# A minibinder against Peptidase S1 from Paracoccaceae

Target sequence: MTPLFRNTFAAALIVSLPAFAQAMCPSYQQSGAALSYDAEQAYVPQSTTVIAGGDLDLSSCAEIPGTGYVIENPDFTMQYDALGMGRALEIRVDGDCDTVLLVNTASGEWLFNDDAMEMNPALRIENAASGQYDIWVGTYGTETCEATMTVETF

Starting binder sequence: QEVRSPEGRRFPSAEDYLAYLERQMAKFMRLTGVKREALEEEARRAGQTPAEVLAGRAEVARLRGDRERSHQLRKLERAARSYERLLAQ

Structure prediction before any mutation:
Amino acid sequence: MTPLFRNTFAAALIVSLPAFAQAMCPSYQQSGAALSYDAEQAYVPQSTTVIAGGDLDLSSCAEIPGTGYVIENPDFTMQYDALGMGRALEIRVDGDCDTVLLVNTASGEWLFNDDAMEMNPALRIENAASGQYDIWVGTYGTETCEATMTVETF
Amino acid sequence: QEVRSPEGRRFPSAEDYLAYLERQMAKFMRLTGVKREALEEEARRAGQTPAEVLAGRAEVARLRGDRERSHQLRKLERAARSYERLLAQ
């Protein structure tokens, strides 16, 4: 006789809507494809292919800048070693469609560009710190496309 | 002779930068359905540059609420403007 577990029916009612309350937004808590570059190596452009886009609408994400569509985890998780060189770090995308670029920097700053200046997204971080850079390659519309992400120092 | 875009991006030569701009214009013409020959003819008739014609089209798209088209036409306008400046040198 074990009468200790009796009111289980009331606890089951609470599970009704938790998934609908959560905004589906990009998160760096999960990793993307691993990249590792240092400031001297990336003085020569380092390029990697990716499928741009995803199901998450950035405009729905209050704490994250930008518009367009990405996946939840980063496309890339990059370890960057500045080697104390004080170089600028540029991340840029060129793809078959209208791409956007979202980065969470080593200091935890969100940066976004859909590019007004060179038609394709690019972010240039002066005196970029060593650390982890999480990179999302998205699309302005709901399409996906093949793209190339390039990392270069200056 | 290496050149830099206004944003500091390096290209091995002015020819390589020009080729990059041509490819980007071709991309955004495809995405927006803009035909190069028709654009150039319209610009000539209006006494405008192609970039100026594209700026007007982007504004019309914005006013119609076609945000994706407006965004893509602005990218095409910027590519055309950079191309025009490079050729004028």

Every structure and every effect on binding described here was computed, not measured.

## The binder's first strand and first helix

The first candidate carried S5→N, in the binder's first strand, where the serine hydrogen-bonded to target E118. The prediction was that this would make the binder more potent than the starting design. The asparagine kept that bond, lay against E118 and added a hydrogen bond to the backbone of target A116. Its longer amide side chain probably bridged parts of the loop that a hydroxyl could not span. This candidate became the reference, the best design so far, on which further substitutions were made.

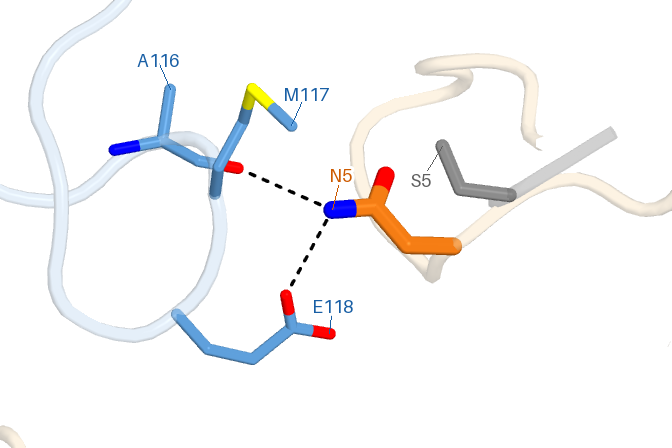
S5→N beside target A116, M117 and E118, with the old side chain gray, the new one orange and target residues blue. Only one of the repeated predictions is pictured each time, with dashes for its possible hydrogen bonds; the discussion ignores those that don't recur across predictions.

Y20→S, in the first helix, replaced a tyrosine that rested on target M117 and hydrogen-bonded to its backbone and to target N120. According to the prediction, the binder became worse at holding the target. The serine touched target M119 but made neither bond, presumably because its hydroxyl sat too close to the helix to reach.

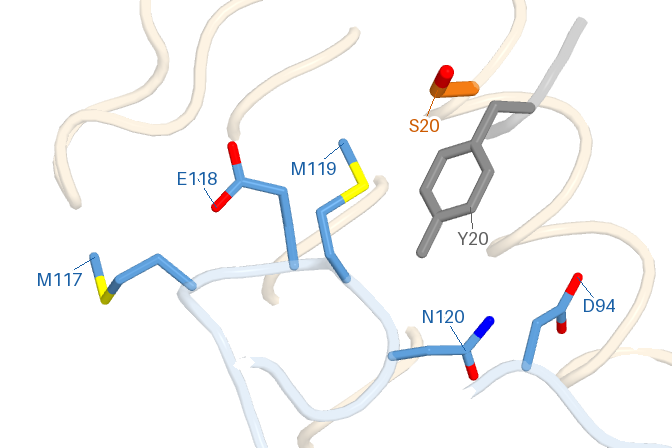
Y20→S with target D94 and M117 through N120.

Further along that helix, F28→Y added a hydroxyl to a ring lying against target D98 and M119. It left the modelled hold far looser than that of the reference. The tyrosine stayed on M119 but lost D98, and binder N5 lost its bond to target A116. My reading was that this site accommodated a polar ring tip poorly.

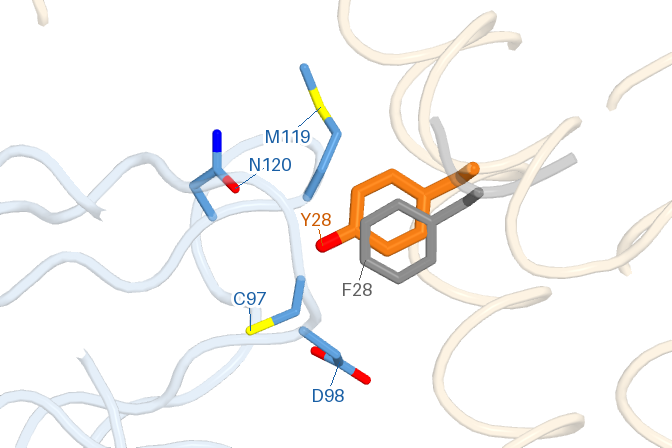
F28→Y among target C97, D98, M119 and N120.

R23→Q + F28→Y paired the same ring substitution with removal of a first-helix arginine that formed a salt bridge with target D94. With both made, predicted binding went down. The glutamine found no lasting partner, and the tyrosine only grazed target C97, D98 and N120. The pair fared less badly than F28→Y alone, which the contacts did not explain, so I could not call the salt bridge essential.

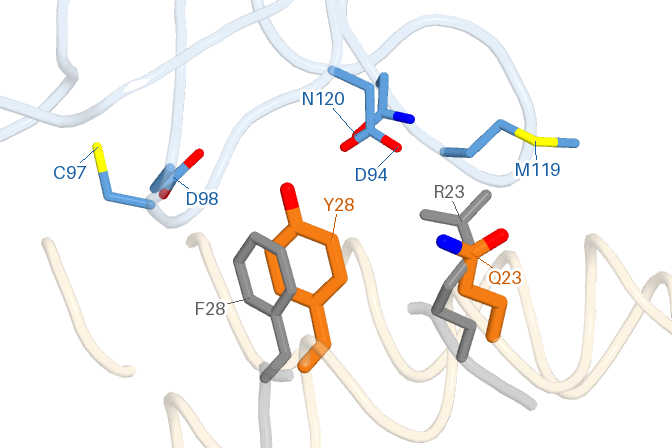
R23→Q + F28→Y with target D94, C97, D98, M119 and N120.

## The fourth helix and a binder loop

S82→K changed a fourth-helix serine that touched and hydrogen-bonded to target E118. The calculation suggested a less potent binder than the reference. Lysine formed a salt bridge with E118, but the links from binder N5 to target A116 and from binder R23 to target D94 disappeared. Fitting in the longer side chain may have cost more than the charge pair returned.

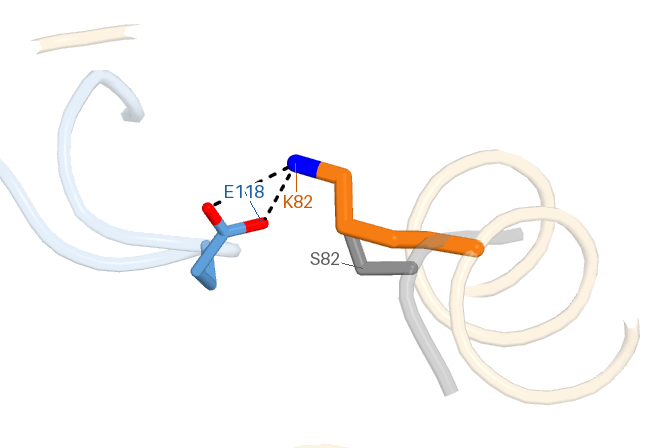
S82→K beside target E118.

P12→A altered a binder loop residue that had no persistent contact with the target. By the prediction, it made the binder worse at holding on. Alanine made no lasting contact either, so the interface offered little explanation. Proline restricts the backbone, and it may have steadied the loop after the second strand.

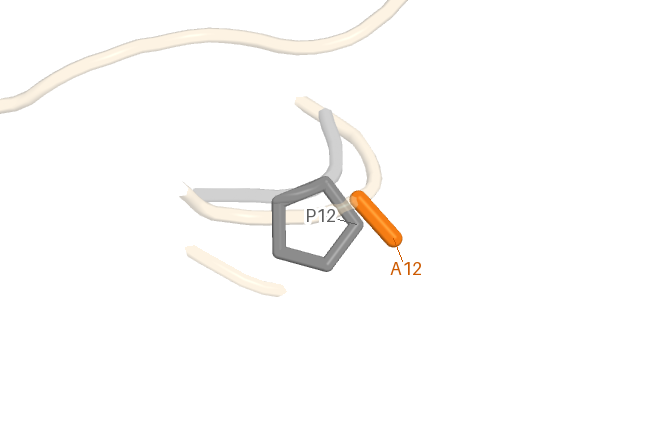
P12→A in the binder, with no target residue near enough to be drawn.

H71→Y, in the fourth helix, replaced a histidine that hydrogen-bonded to target D98 and D114 and leaned on target Y140. The computed hold was far looser than the reference's. Tyrosine bonded to D114, including its backbone, and still met Y140, but it gave up D98. The compact imidazole, with a nitrogen on either side of its ring, probably fitted between the aspartates better than a long phenol.

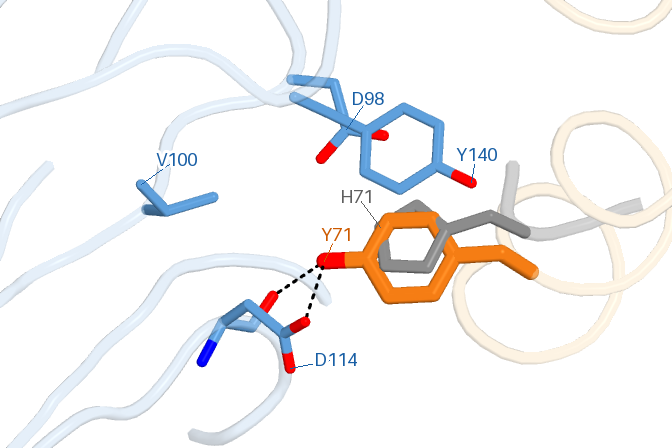
H71→Y with target D98, V100, D114 and Y140.

## Around target M117, M119 and N120

Q24→N shortened a first-helix side chain that touched target M119 and hydrogen-bonded to target D94 and N120. With this substitution, predicted binding went up. Asparagine retained M119 and N120 and dropped the D94 bond, so no new contact accounted for the gain. Perhaps the shorter, less flexible amide was easier to fix in place. This candidate became the reference, now carrying S5→N + Q24→N.

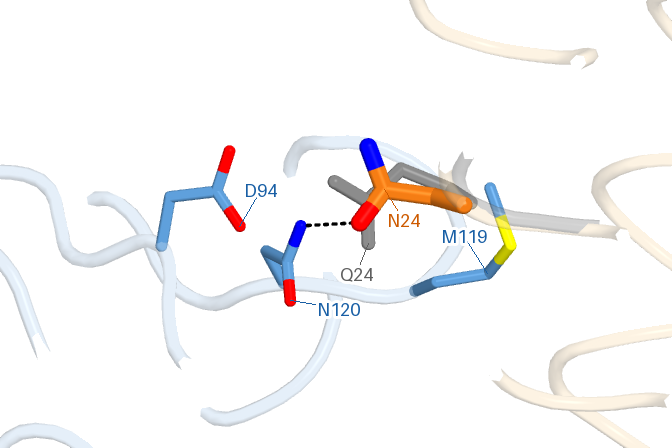
Q24→N beside target D94, M119 and N120.

R10→Q + K75→T removed two positive charges. Binder R10, in the second strand, lay against target F154 and near target R124. Binder K75, in the fourth helix, formed a salt bridge with target D98 and hydrogen-bonded to the backbones of target D114 and M119. The pair was predicted to render the binder far less potent. No reliable placement on the target emerged, so there were no new contacts to read. I suspected the lysine, since threonine has neither its reach nor its charge, but neither substitution was tried alone.

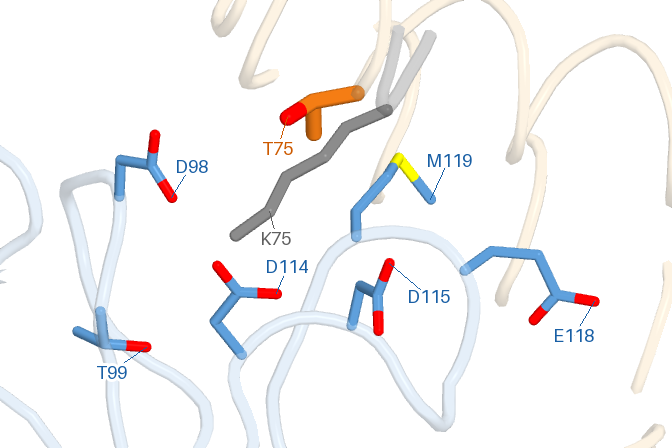
K75→T, with the candidate laid onto the reference's pose, among target D98, T99, D114, D115, E118 and M119.

F11→M + L21→W changed a second-strand phenylalanine resting on target M117 and a first-helix leucine touching target E118. According to the prediction, the binder became far worse at holding the target. Again the complex could not be modelled with confidence. Losing the flat ring, forcing in a bulky indole, or both could have disturbed the surface facing this target loop.

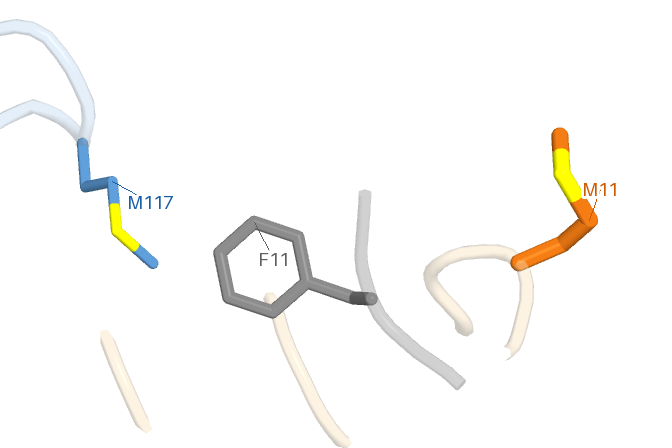
F11→M beside target M117, with the candidate superposed on the reference's pose.

## Target D98 and the Y140 loop

F28→Y was then tried on the newer reference, where the phenylalanine still lay against target D98 and M119. It left the predicted hold looser. This time tyrosine kept both contacts and hydrogen-bonded to D98 and the M119 backbone. A hydroxyl must shed water to enter an interface, and even these bonds apparently did not repay that cost.

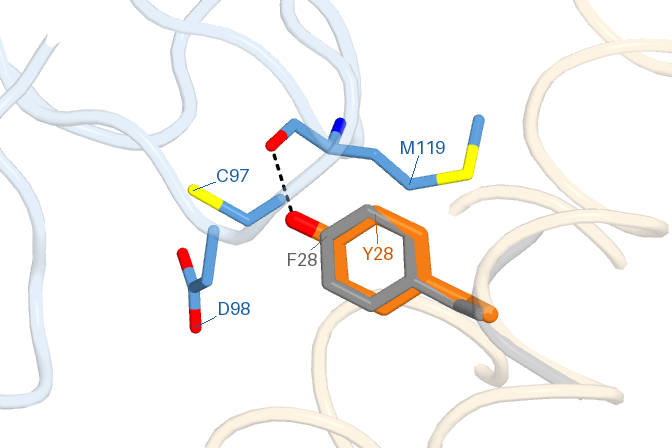
F28→Y with target C97, D98 and M119.

S70→H + H71→R changed neighbours in the fourth helix. The serine had no regular target partner, while the histidine bridged target D98 and D114 beside target Y140. When both were made, computed binding went down. Binder H70 remained unengaged, and R71 formed salt bridges with both aspartates and still touched Y140. Shape may have mattered more than charge here, although the loss could not be assigned to either substitution.

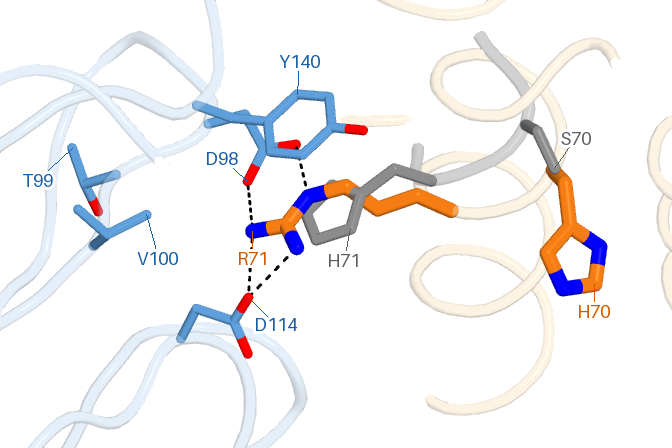
S70→H + H71→R with target D98, T99, V100, D114 and Y140.

E68→R reversed the charge of a fourth-helix glutamate that touched target Y140 and sat near the similarly negative target E143. The binder was expected to be less potent than the reference. Arginine kept Y140 and made a salt bridge with E143, while binder Q72 lost its contact with target D98. The contacts did not clearly explain the result, though a salt bridge can be worth little when water competes for both partners.

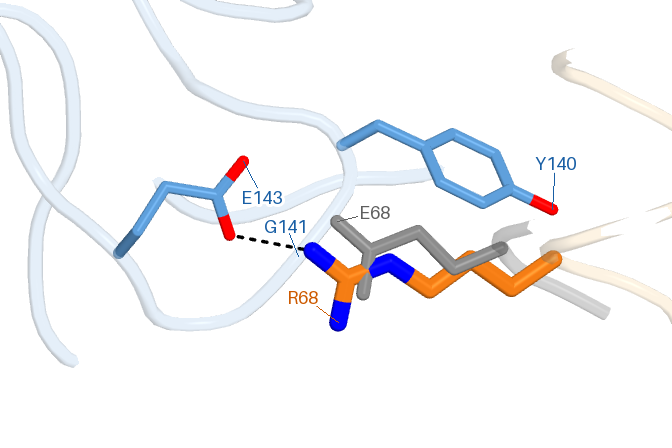
E68→R beside target Y140, G141 and E143.

F28→Q put an amide in place of the ring that covered target D98 and M119. The prediction made this binder far worse at holding the target. Glutamine merely brushed M119. Together with the tyrosine candidates, this suggested that the position needed a broad and wholly nonpolar side chain.

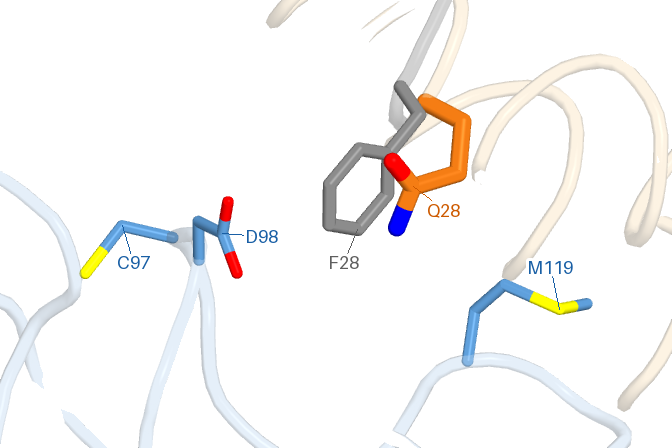
F28→Q with target C97, D98 and M119.

## The target's A116–E118 stretch and neighbouring strands

Y17→A + R67→K came next. Binder Y17, in the first helix, lay against target E118 and hydrogen-bonded to it, whereas R67, in the fourth, only skimmed target T67 and Y140. The pair left the modelled hold far looser. Alanine no longer reached the target, lysine just grazed Y140, and binder F11 came off target M117. Losing the tyrosine seemed the likelier cause, but no candidate isolated it.

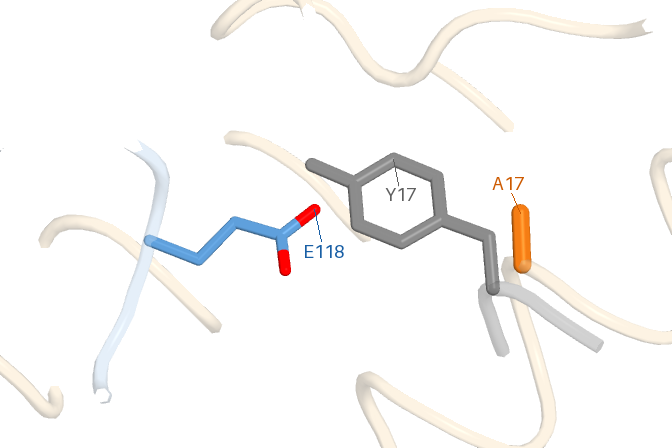
Y17→A beside target E118.

R9→F + E68→R combined the earlier charge reversal, beside target Y140 and E143, with a substitution in the second strand. There, binder R9 touched target A116 and M117 and sat close to the positive target R124. With the two together, predicted binding went up. The phenylalanine kept A116 and M117 and spread onto target strand residues E90, A122, L123 and R124. Binder R68 again paired with E143, and a hydrogen bond to target D98 passed from binder H71 to Q72.

Because E68→R alone had done worse against the same reference, the gain most likely came from R9→F, which exchanged a repulsive charge for broad nonpolar contact. Both substitutions were carried into the new reference.

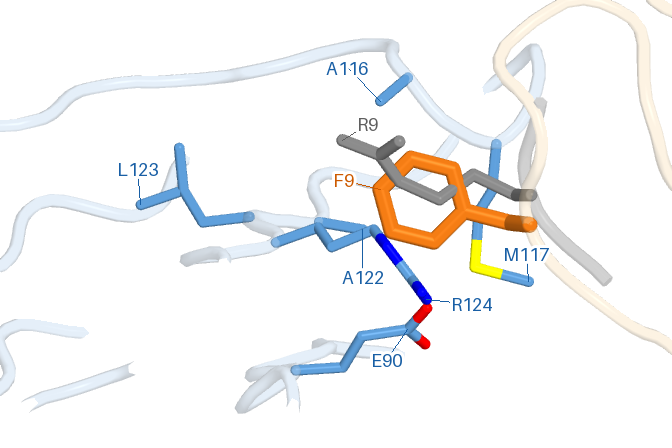
R9→F among target E90, A116, M117, A122, L123 and R124.

F11→L replaced the second-strand ring on target M117 with a smaller, branched hydrophobe. It was predicted to render the binder far less potent than the reference. Leucine made no sustained target contact. Binder F9 also lost target L123, and binder M25 lost target M119. The ring probably both covered M117 and supported the surrounding binder surface, a reading consistent with the earlier candidate containing F11→M.

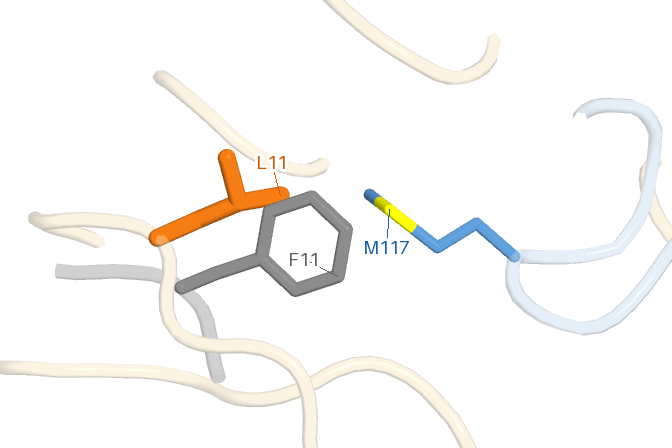
F11→L beside target M117.

## The whole interface

The best design carried S5→N + R9→F + Q24→N + E68→R. It was predicted to bind far better than the starting design, and its interface was modelled with confidence.

Final binder sequence: QEVRNPEGFRFPSAEDYLAYLERNMAKFMRLTGVKREALEEEARRAGQTPAEVLAGRAEVARLRGDRRRSHQLRKLERAARSYERLLAQ

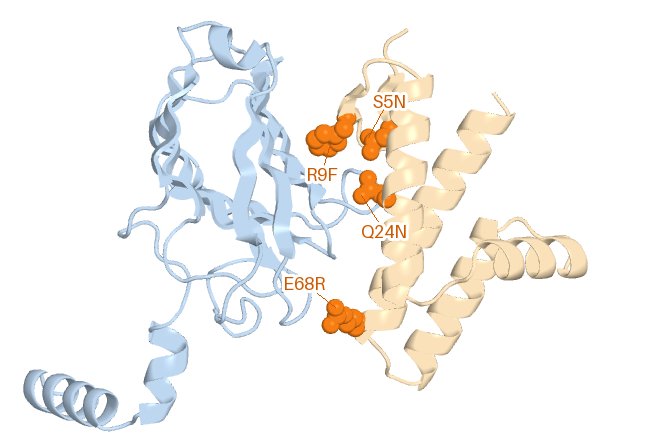
The whole final complex, with the target pale blue, the binder pale orange and the side chains that differ from the start as orange spheres.

The predictions favoured a binder that surrounded the target's D114–N120 loop and laid aromatic rings on its methionines. Binder F11 and Y20 covered target M117, binder F28 covered target M119, and binder F9 extended the contact onto the strand bearing target R124. Asparagine suited binder position 5, where it reached target A116 and E118, and position 24, beside target N120. Binder Y17 and S82 also hydrogen-bonded to E118. At the acidic target residues D98 and D114, the favoured designs kept a compact histidine at binder position 71 and a long, positive lysine at 75, although the evidence for K75, as for Y17, came only from paired substitutions.

The predictions argued against polar groups at binder position 28, smaller side chains at 11 or 20, tyrosine at 71 and loss of the proline at 12. They also gave no reason to add positive charge simply because the target surface was acidic. Candidates with new salt bridges from binder positions 68, 71 or 82 all fell behind, except the one that also placed phenylalanine at position 9.